The target is the CSON014215 protein from Culicoides sonorensis.

Target sequence: MFLNKEARAEIVGPTVKYLTPGSTLKLICRVLQSTEKTAYIFWYHNNRMINYDMDRGINVSTEADFHNSELTILHANKEHSGNYTCVPQNSQPASTIVHIFKEVIFSESIQLLSKQVIAENVK

Starting binder: MSPARRRELKELMKRVIRDGLREGFSLEEAREIILQILPAHAAEFREILEEALEEVRREVAAQ

This is the structural model for those sequences.
């Protein structure tokens, strides 16, 4: 049974995401149970609105009906770690936390592990 | 894999986990980090990872 009492955002996937440096960060926000007209979907990284930060490598693509919005960051790095919040008009917001690995220490030990995993997997 | 290689791989995983803890990650976060580099269908590697996590958990608890 579907009770349509309140519109809300949902970010697809787990509430905590982990990425390696240089990976593509992609977050998808869906607006659920909306009965009112939606005219915008805002994205925040921590306390900064990032909808218009294309010059910082942040791409926001929002569908014309405002039921979905996709945030994409190519070559994500540690500065992109943090809280990402999707805020649709007239809807409850949704958040996820992104952890991007530090390149110095984890990169070295992870590289060693990756090499050993590959060596065992090709046998 | 050989038992010696299995032990070597587990010790390397424990090193990655300890490095993660020093960088301020939790044990659960370290698990997720390592899972991202393991082959998706590699049950043996996942078994080794869980052993490594438990061993480091005990090391931390003994402090």
């Amino acid at each position: 049974m579907f009770l349509n009492k309140e519109a809300r955002a949902e970010i697809v996937g787990p509430t905590v995401k982990y990425l390696t440096p240089g990976s593509t960060l992609k977050l998808i926000c869906r607006v659920l149970q909306s009965t009112e007209k939606t005219a915008y979907i805002f994205w925040y990284h921590n306390n900064r609105m990032i909808n218009y930060d294309m010059d910082r490598g942040i791409n926001v693509s929002t569908e014309a009906d405002f039921h979905n919005s996709e945030l994409t960051i190519l070559h994500a790095n540690k500065e992109h770690s943090g809280n990402y919040t999707c805020v649709p008009q007239n809807s409850q917001p949704a958040s996820t936390i992104v952890h991007i690995f530090k390149e110095v220490i984890f990169s070295e030990s992870i590289q060693l592990l990756s090499k050993q995993v590959i060596a065992e997997n090709v046998k | 894999m050989s038992p010696a290689r299995r032990r070597e791989l587990k010790e390397l995983m424990k090193r990655v986990i300890r490095d993660g803890l020093r960088e301020g990650f939790s044990l659960e976060e370290a698990r997720e980090i390592i899972l991202q580099i393991l082959p998706a269908h590699a049950a043996e590697f996942r078994e080794i990872l869980e052993e490594a996590l438990e061993e480091v958990r005990r090391e931390v608890a003994a402090q």

All structures here are modelled, and every effect on binding is a computed judgment of the interface, not a measurement.

## Mutant 1

Problem: How does V16->E + E32->R, in the binder's first and second helices, compare with the starting design?

Solution: It is a predicted loss. One mutation charges a hydrophobic position and the other reverses a charge. Neither design is placed reliably on the target, so contacts cannot explain the difference. The start is the current lead.

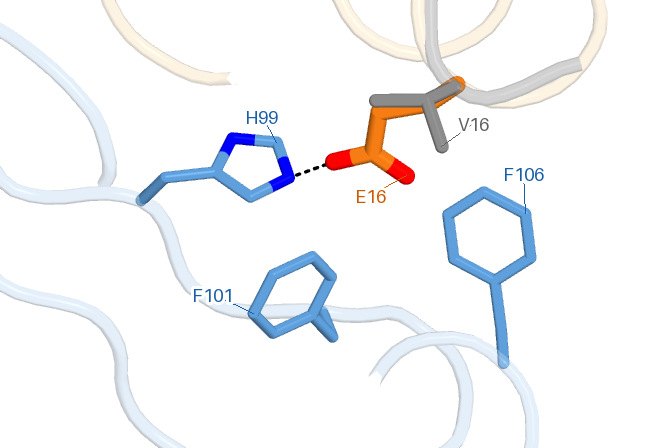
V16->E near target H99, F101 and F106, with the old binder overlaid on the new pose; old side chains are gray, new ones orange and target residues blue. Throughout, dashed lines are the polar contacts of just the one model drawn; some don't hold up in repeat predictions, and the text doesn't count them.

## Mutant 2

Problem: What does V16->N + L38->K do to the starting binder?

Solution: The mutant is predicted to bind more weakly and is dropped. Hydrophobic side chains in the first helix and a loop turn polar, but the placement stays uncertain and neither mutation can be singled out.

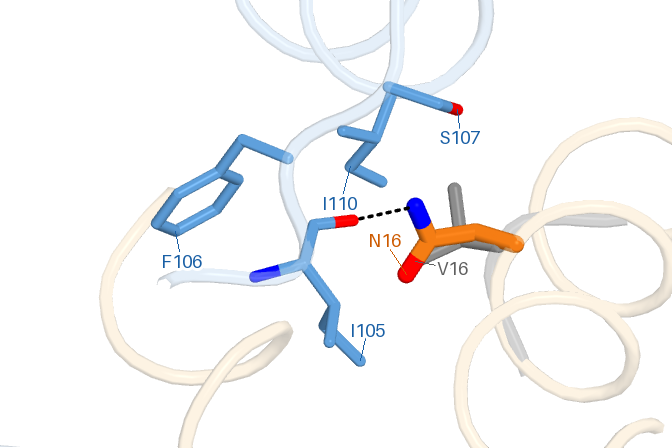
V16->N near target I105, F106, S107 and I110, with the old binder superimposed on the new pose.

## Mutant 3

Problem: What follows from M1->P + D19->E, at the binder's N-terminus and in its first helix?

Solution: Predicted binding is essentially unchanged. Position 19 lengthens but stays acidic, and there is still no dependable binding mode. The start remains the current lead.

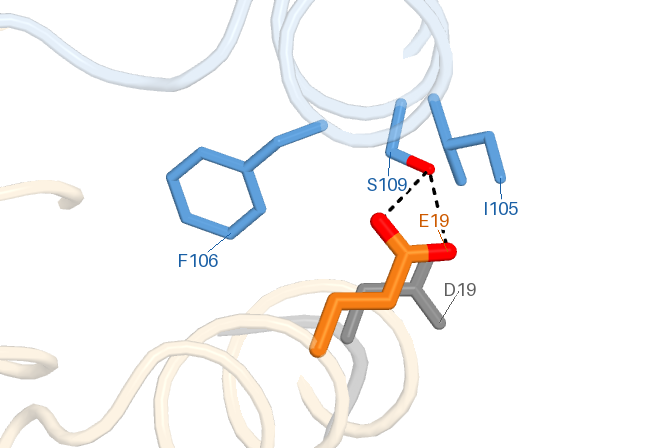
D19->E beside target I105, F106 and S109.

## Mutant 4

Problem: How does the binder respond to D19->F alone?

Solution: This is a predicted gain. The binder now takes a defined position, with F19 against I105, F106 and S109 of a target helix. An aromatic ring probably suits this largely nonpolar patch better than a carboxylate, which is costly to strip of water. The mutant becomes the current lead.

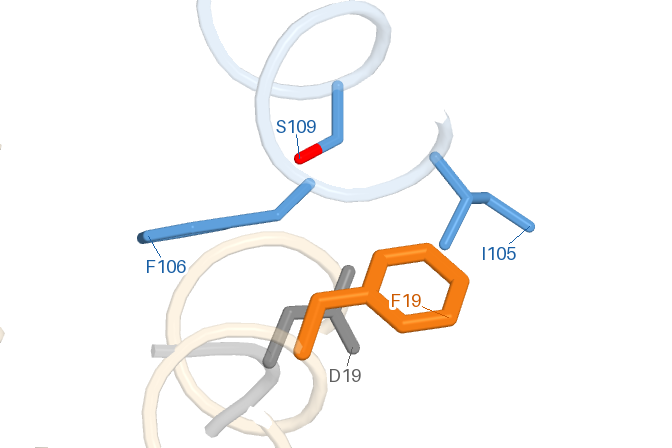
D19->F with target I105, F106 and S109.

## Mutant 5

Problem: What is the effect of V16->I in the binder's first helix?

Solution: Binding is predicted to weaken. V16 rests against target S109 and L113, whereas with isoleucine the placement becomes uncertain. The contacts do not explain why one extra carbon matters in this background. Valine stays.

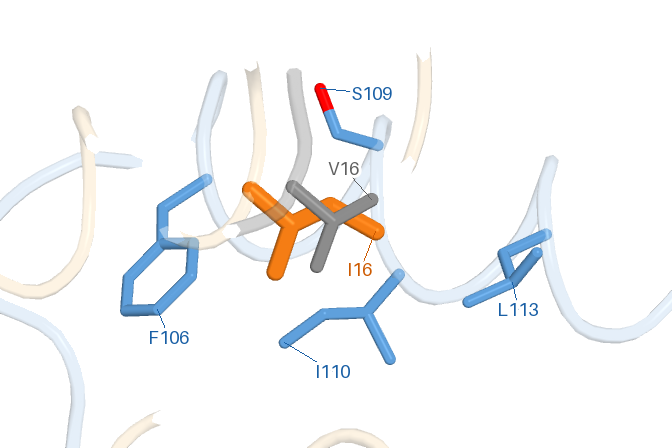
V16->I among target F106, S109, I110 and L113.

## Mutant 6

Problem: How does F19->A fare against the current lead?

Solution: It gives a predicted loss. The ring that covers target I105, F106 and S109 is gone, along with the defined binding mode. Removing the original charge is apparently not enough, and the patch seems to need a sizeable side chain. F19 is kept.

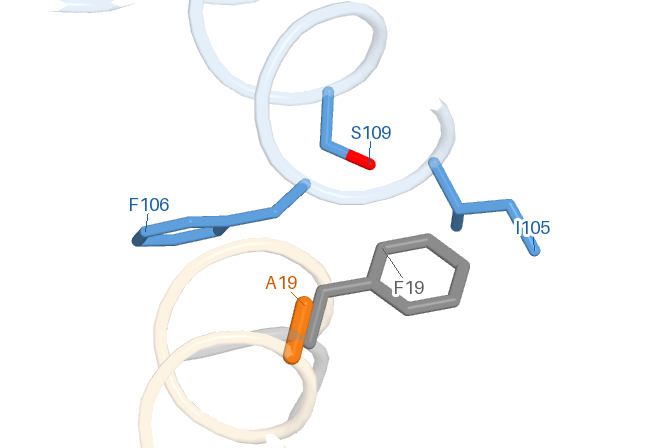
F19->A facing target I105, F106 and S109.

## Mutant 7

Problem: What happens with M13->E, also in the binder's first helix?

Solution: Weaker binding is predicted. M13 lies against target L113, and the glutamate version has no reliable placement. A leucine offers nothing to compensate a charge, which probably favors the nonpolar methionine. The current lead stands.

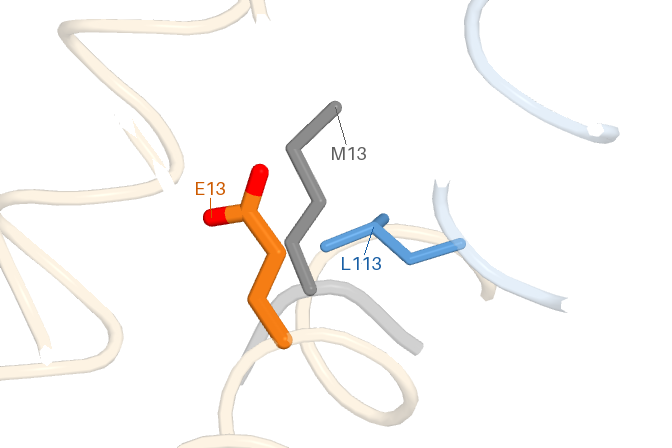
M13->E next to target L113.

## Mutant 8

Problem: How does E23->K + F45->L, in the binder's first and third helices, compare?

Solution: The pair is a predicted loss. E23 hydrogen-bonds to the backbone of target K102 and E103 and also touches F106, while binder F45 meets target V117, E120 and N121. The mutant cannot be placed with confidence. Lysine cannot accept hydrogen bonds as glutamate does, but the two mutations are not separable here. Both are discarded.

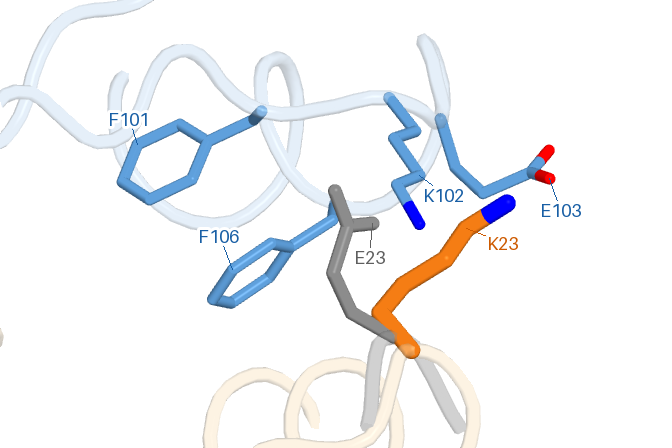
E23->K near target F101, K102, E103 and F106, with the mutant overlaid on the earlier pose.

## Mutant 9

Problem: What comes of E23->Y + F25->R in the binder?

Solution: This mutant is predicted to bind more weakly and is set aside. Besides giving up the carboxylate at 23, it replaces loop residue F25, which nestles among target Y18, H99, F101 and F106. Arginine may suit that aromatic cluster poorly, though either mutation could account for the loss of a clear binding mode.

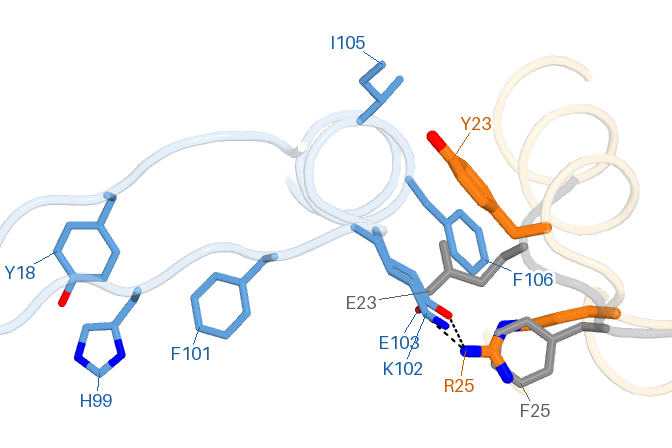
E23->Y + F25->R with target Y18, H99, F101, K102, E103, I105 and F106.

## Mutant 10

Problem: What is the result of F19->M + F45->L in the binder?

Solution: The result is a predicted loss, so both phenylalanines stay. F19 covers target I105, F106 and S109, and F45 lies farther along that helix at V117, E120 and N121. The replacements are hydrophobic but lack flat rings, and the placement turns uncertain. Their separate shares are unknown.

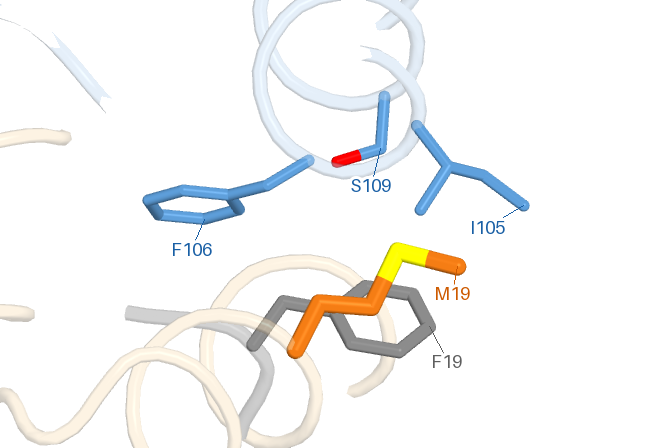
F19->M against target I105, F106 and S109.

## Mutant 11

Problem: How does the binder fare with only E23->R?

Solution: Predicted binding weakens, and the current lead is retained. No dependable contacts replace the hydrogen bonds from E23 to the backbone of target K102 and E103. Lysine, tyrosine and arginine all lack its carboxylate, suggesting that this group helps position the current lead. Only this mutant isolates the position.

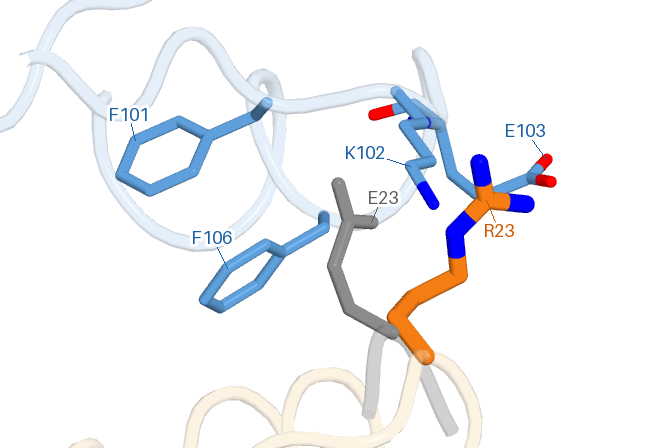
E23->R near target F101, K102, E103 and F106, with the mutant superimposed on the earlier pose.

## Mutant 12

Problem: What does G20->I + H41->M, in the binder's first helix and a loop, achieve?

Solution: The mutant is predicted to bind more tightly. G20 only grazes target F106, whereas I20 sits against it. M41 brushes target V117, where H41 has no consistent partner. Elsewhere, binder I37 picks up target Y18, T20 and F106, while binder V16 loses L113 and binder E23 loses E103, hydrogen bond included.

Added nonpolar contact plausibly outweighs those losses, though neither mutation can take sole credit. Both enter the current lead.

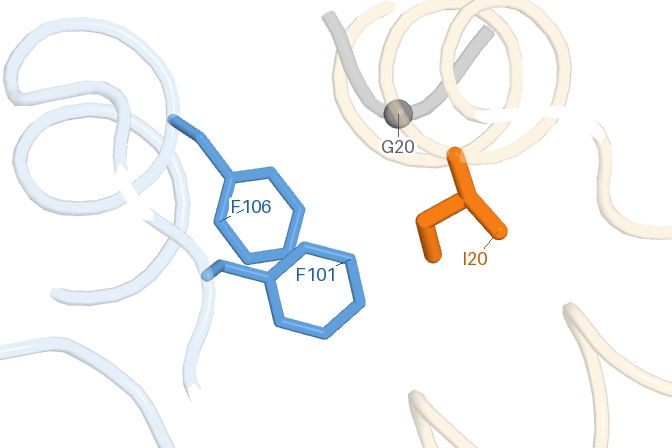
G20->I beside target F101 and F106.

## Mutant 13

Problem: What is the consequence of I37->E in the binder's second helix?

Solution: A large predicted loss follows. I37 is surrounded by target Y18, T20, F101, F106 and I110, where a strand and loops meet the helix. Glutamate would probably bury an unpaired charge in this mostly hydrophobic pocket, and the mutant has no trustworthy placement. It is not kept.

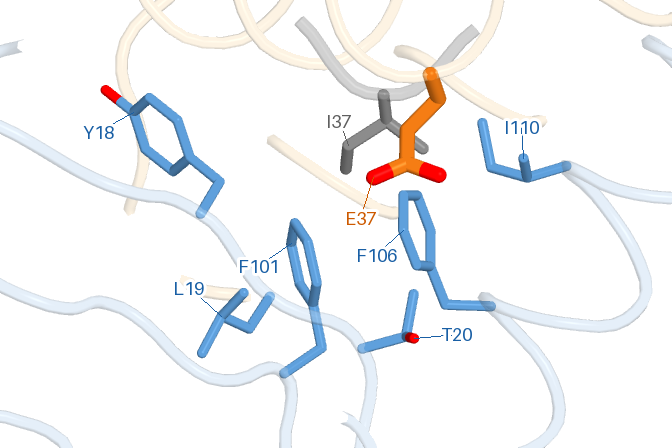
I37->E among target Y18, L19, T20, F101, F106 and I110.

## Mutant 14

Problem: How does the binder fare with I37->L + L38->V?

Solution: It makes a large predicted gain and becomes the current lead. L37 keeps target T20, F106 and I110, and trades Y18 and F101 for L19. In the adjoining binder loop, L38 reaches target I110, L113 and S114, while the smaller V38 retains only L113.

Both positions stay hydrophobic, so a better fit of shapes is a reasonable inference. The contacts alone explain neither the size of the gain nor which mutation supplies it.

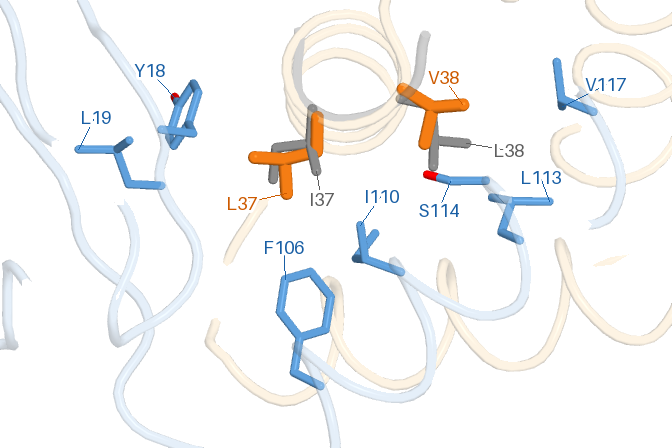
I37->L + L38->V with target Y18, L19, F106, I110, L113, S114 and V117.

## Mutant 15

Problem: What does V16->I + A40->E do to the binder?

Solution: Tighter binding is predicted, and both mutations are carried forward. V16 touches target S109, and I16 extends to I110 and L113 as well. Loop residue A40 only skims target V117 and N121, whereas E40 hydrogen-bonds to S114 and leans on I118. Binder R5, V38 and M41 also gain contact with target Q116, S114 and V117, respectively.

V16->I alone is a predicted loss in mutant 5. Either the remodelled interface now accommodates it, or E40 carries the gain.

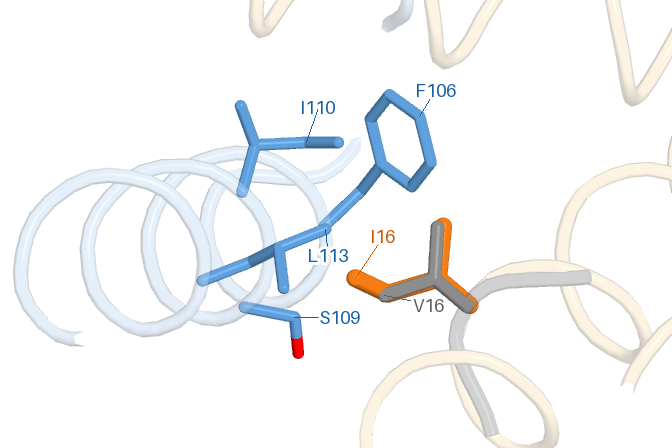
V16->I with target F106, S109, I110 and L113.

## Mutant 16

Problem: How does L12->I + F45->L, in the binder's first and third helices, compare with the current lead?

Solution: Predicted binding is about the same, so the current lead stays. I12 keeps target L112 and L113, and L45 keeps V117 and E120. Binder R5 swaps packing for a hydrogen bond to target Q116 but nears the like charge of K123, and binder V38 trades target S114 for I110. Similar nonpolar side chains seem acceptable at 12 and 45 in this background.

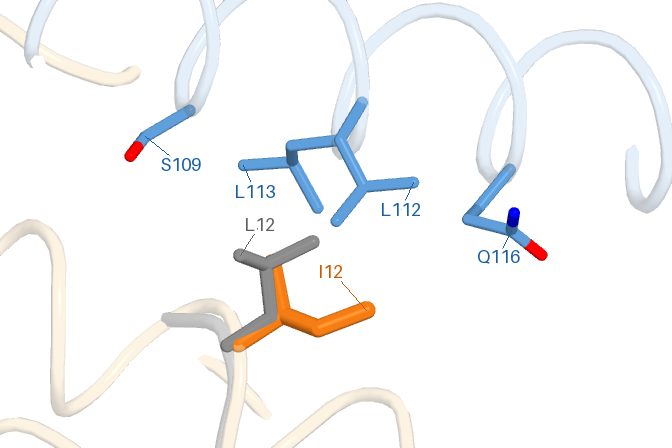
L12->I beside target S109, L112, L113 and Q116.

## The final design

The best design is mutant 15, a large predicted gain over the start, with a confidently modelled interface. It carries V16->I + D19->F + G20->I + I37->L + L38->V + A40->E + H41->M.

Final sequence: MSPARRRELKELMKRIIRFILREGFSLEEAREIILQLVPEMAAEFREILEEALEEVRREVAAQ

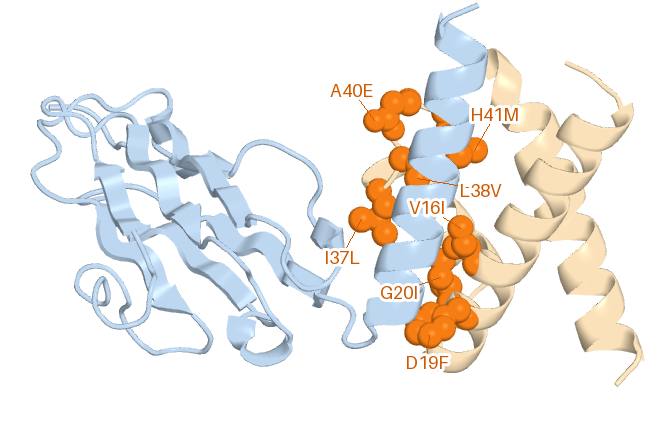
The whole final complex, with the target pale blue, the binder pale orange and side chains that differ from the start as orange spheres.

## What this target wants

The predictions favor hydrophobic coverage of the target helix from I105 to N121 and the neighboring surface around Y18 and F101. Binder 19 does best with phenylalanine against target F106, and binder 37 with an aliphatic residue reaching Y18, L19, T20, F106 and I110, with leucine favored when paired with V38. Binder I20 and F25 extend this coverage over the target's aromatic residues. Nonpolar side chains at binder 12, 13, 16 and 38 surround target L113, while those at 41 and 45 cover V117.

Polar partners complete the modelled interface. Binder E40 hydrogen-bonds to target S114, binder Q36 to the backbone of target V16 and Y18, and binder R5 forms a salt bridge with target E120, although none is tested alone. Glutamate remains the preferred residue tried at binder 23, even though its early hydrogen bonds are absent from the final model.

The predictions argue against acidic residues at binder 13, 19 and especially 37, against alanine at 19, and against arginine at 23. Conservative hydrophobic swaps are best judged in context, since their predicted effects vary with the mutations around them.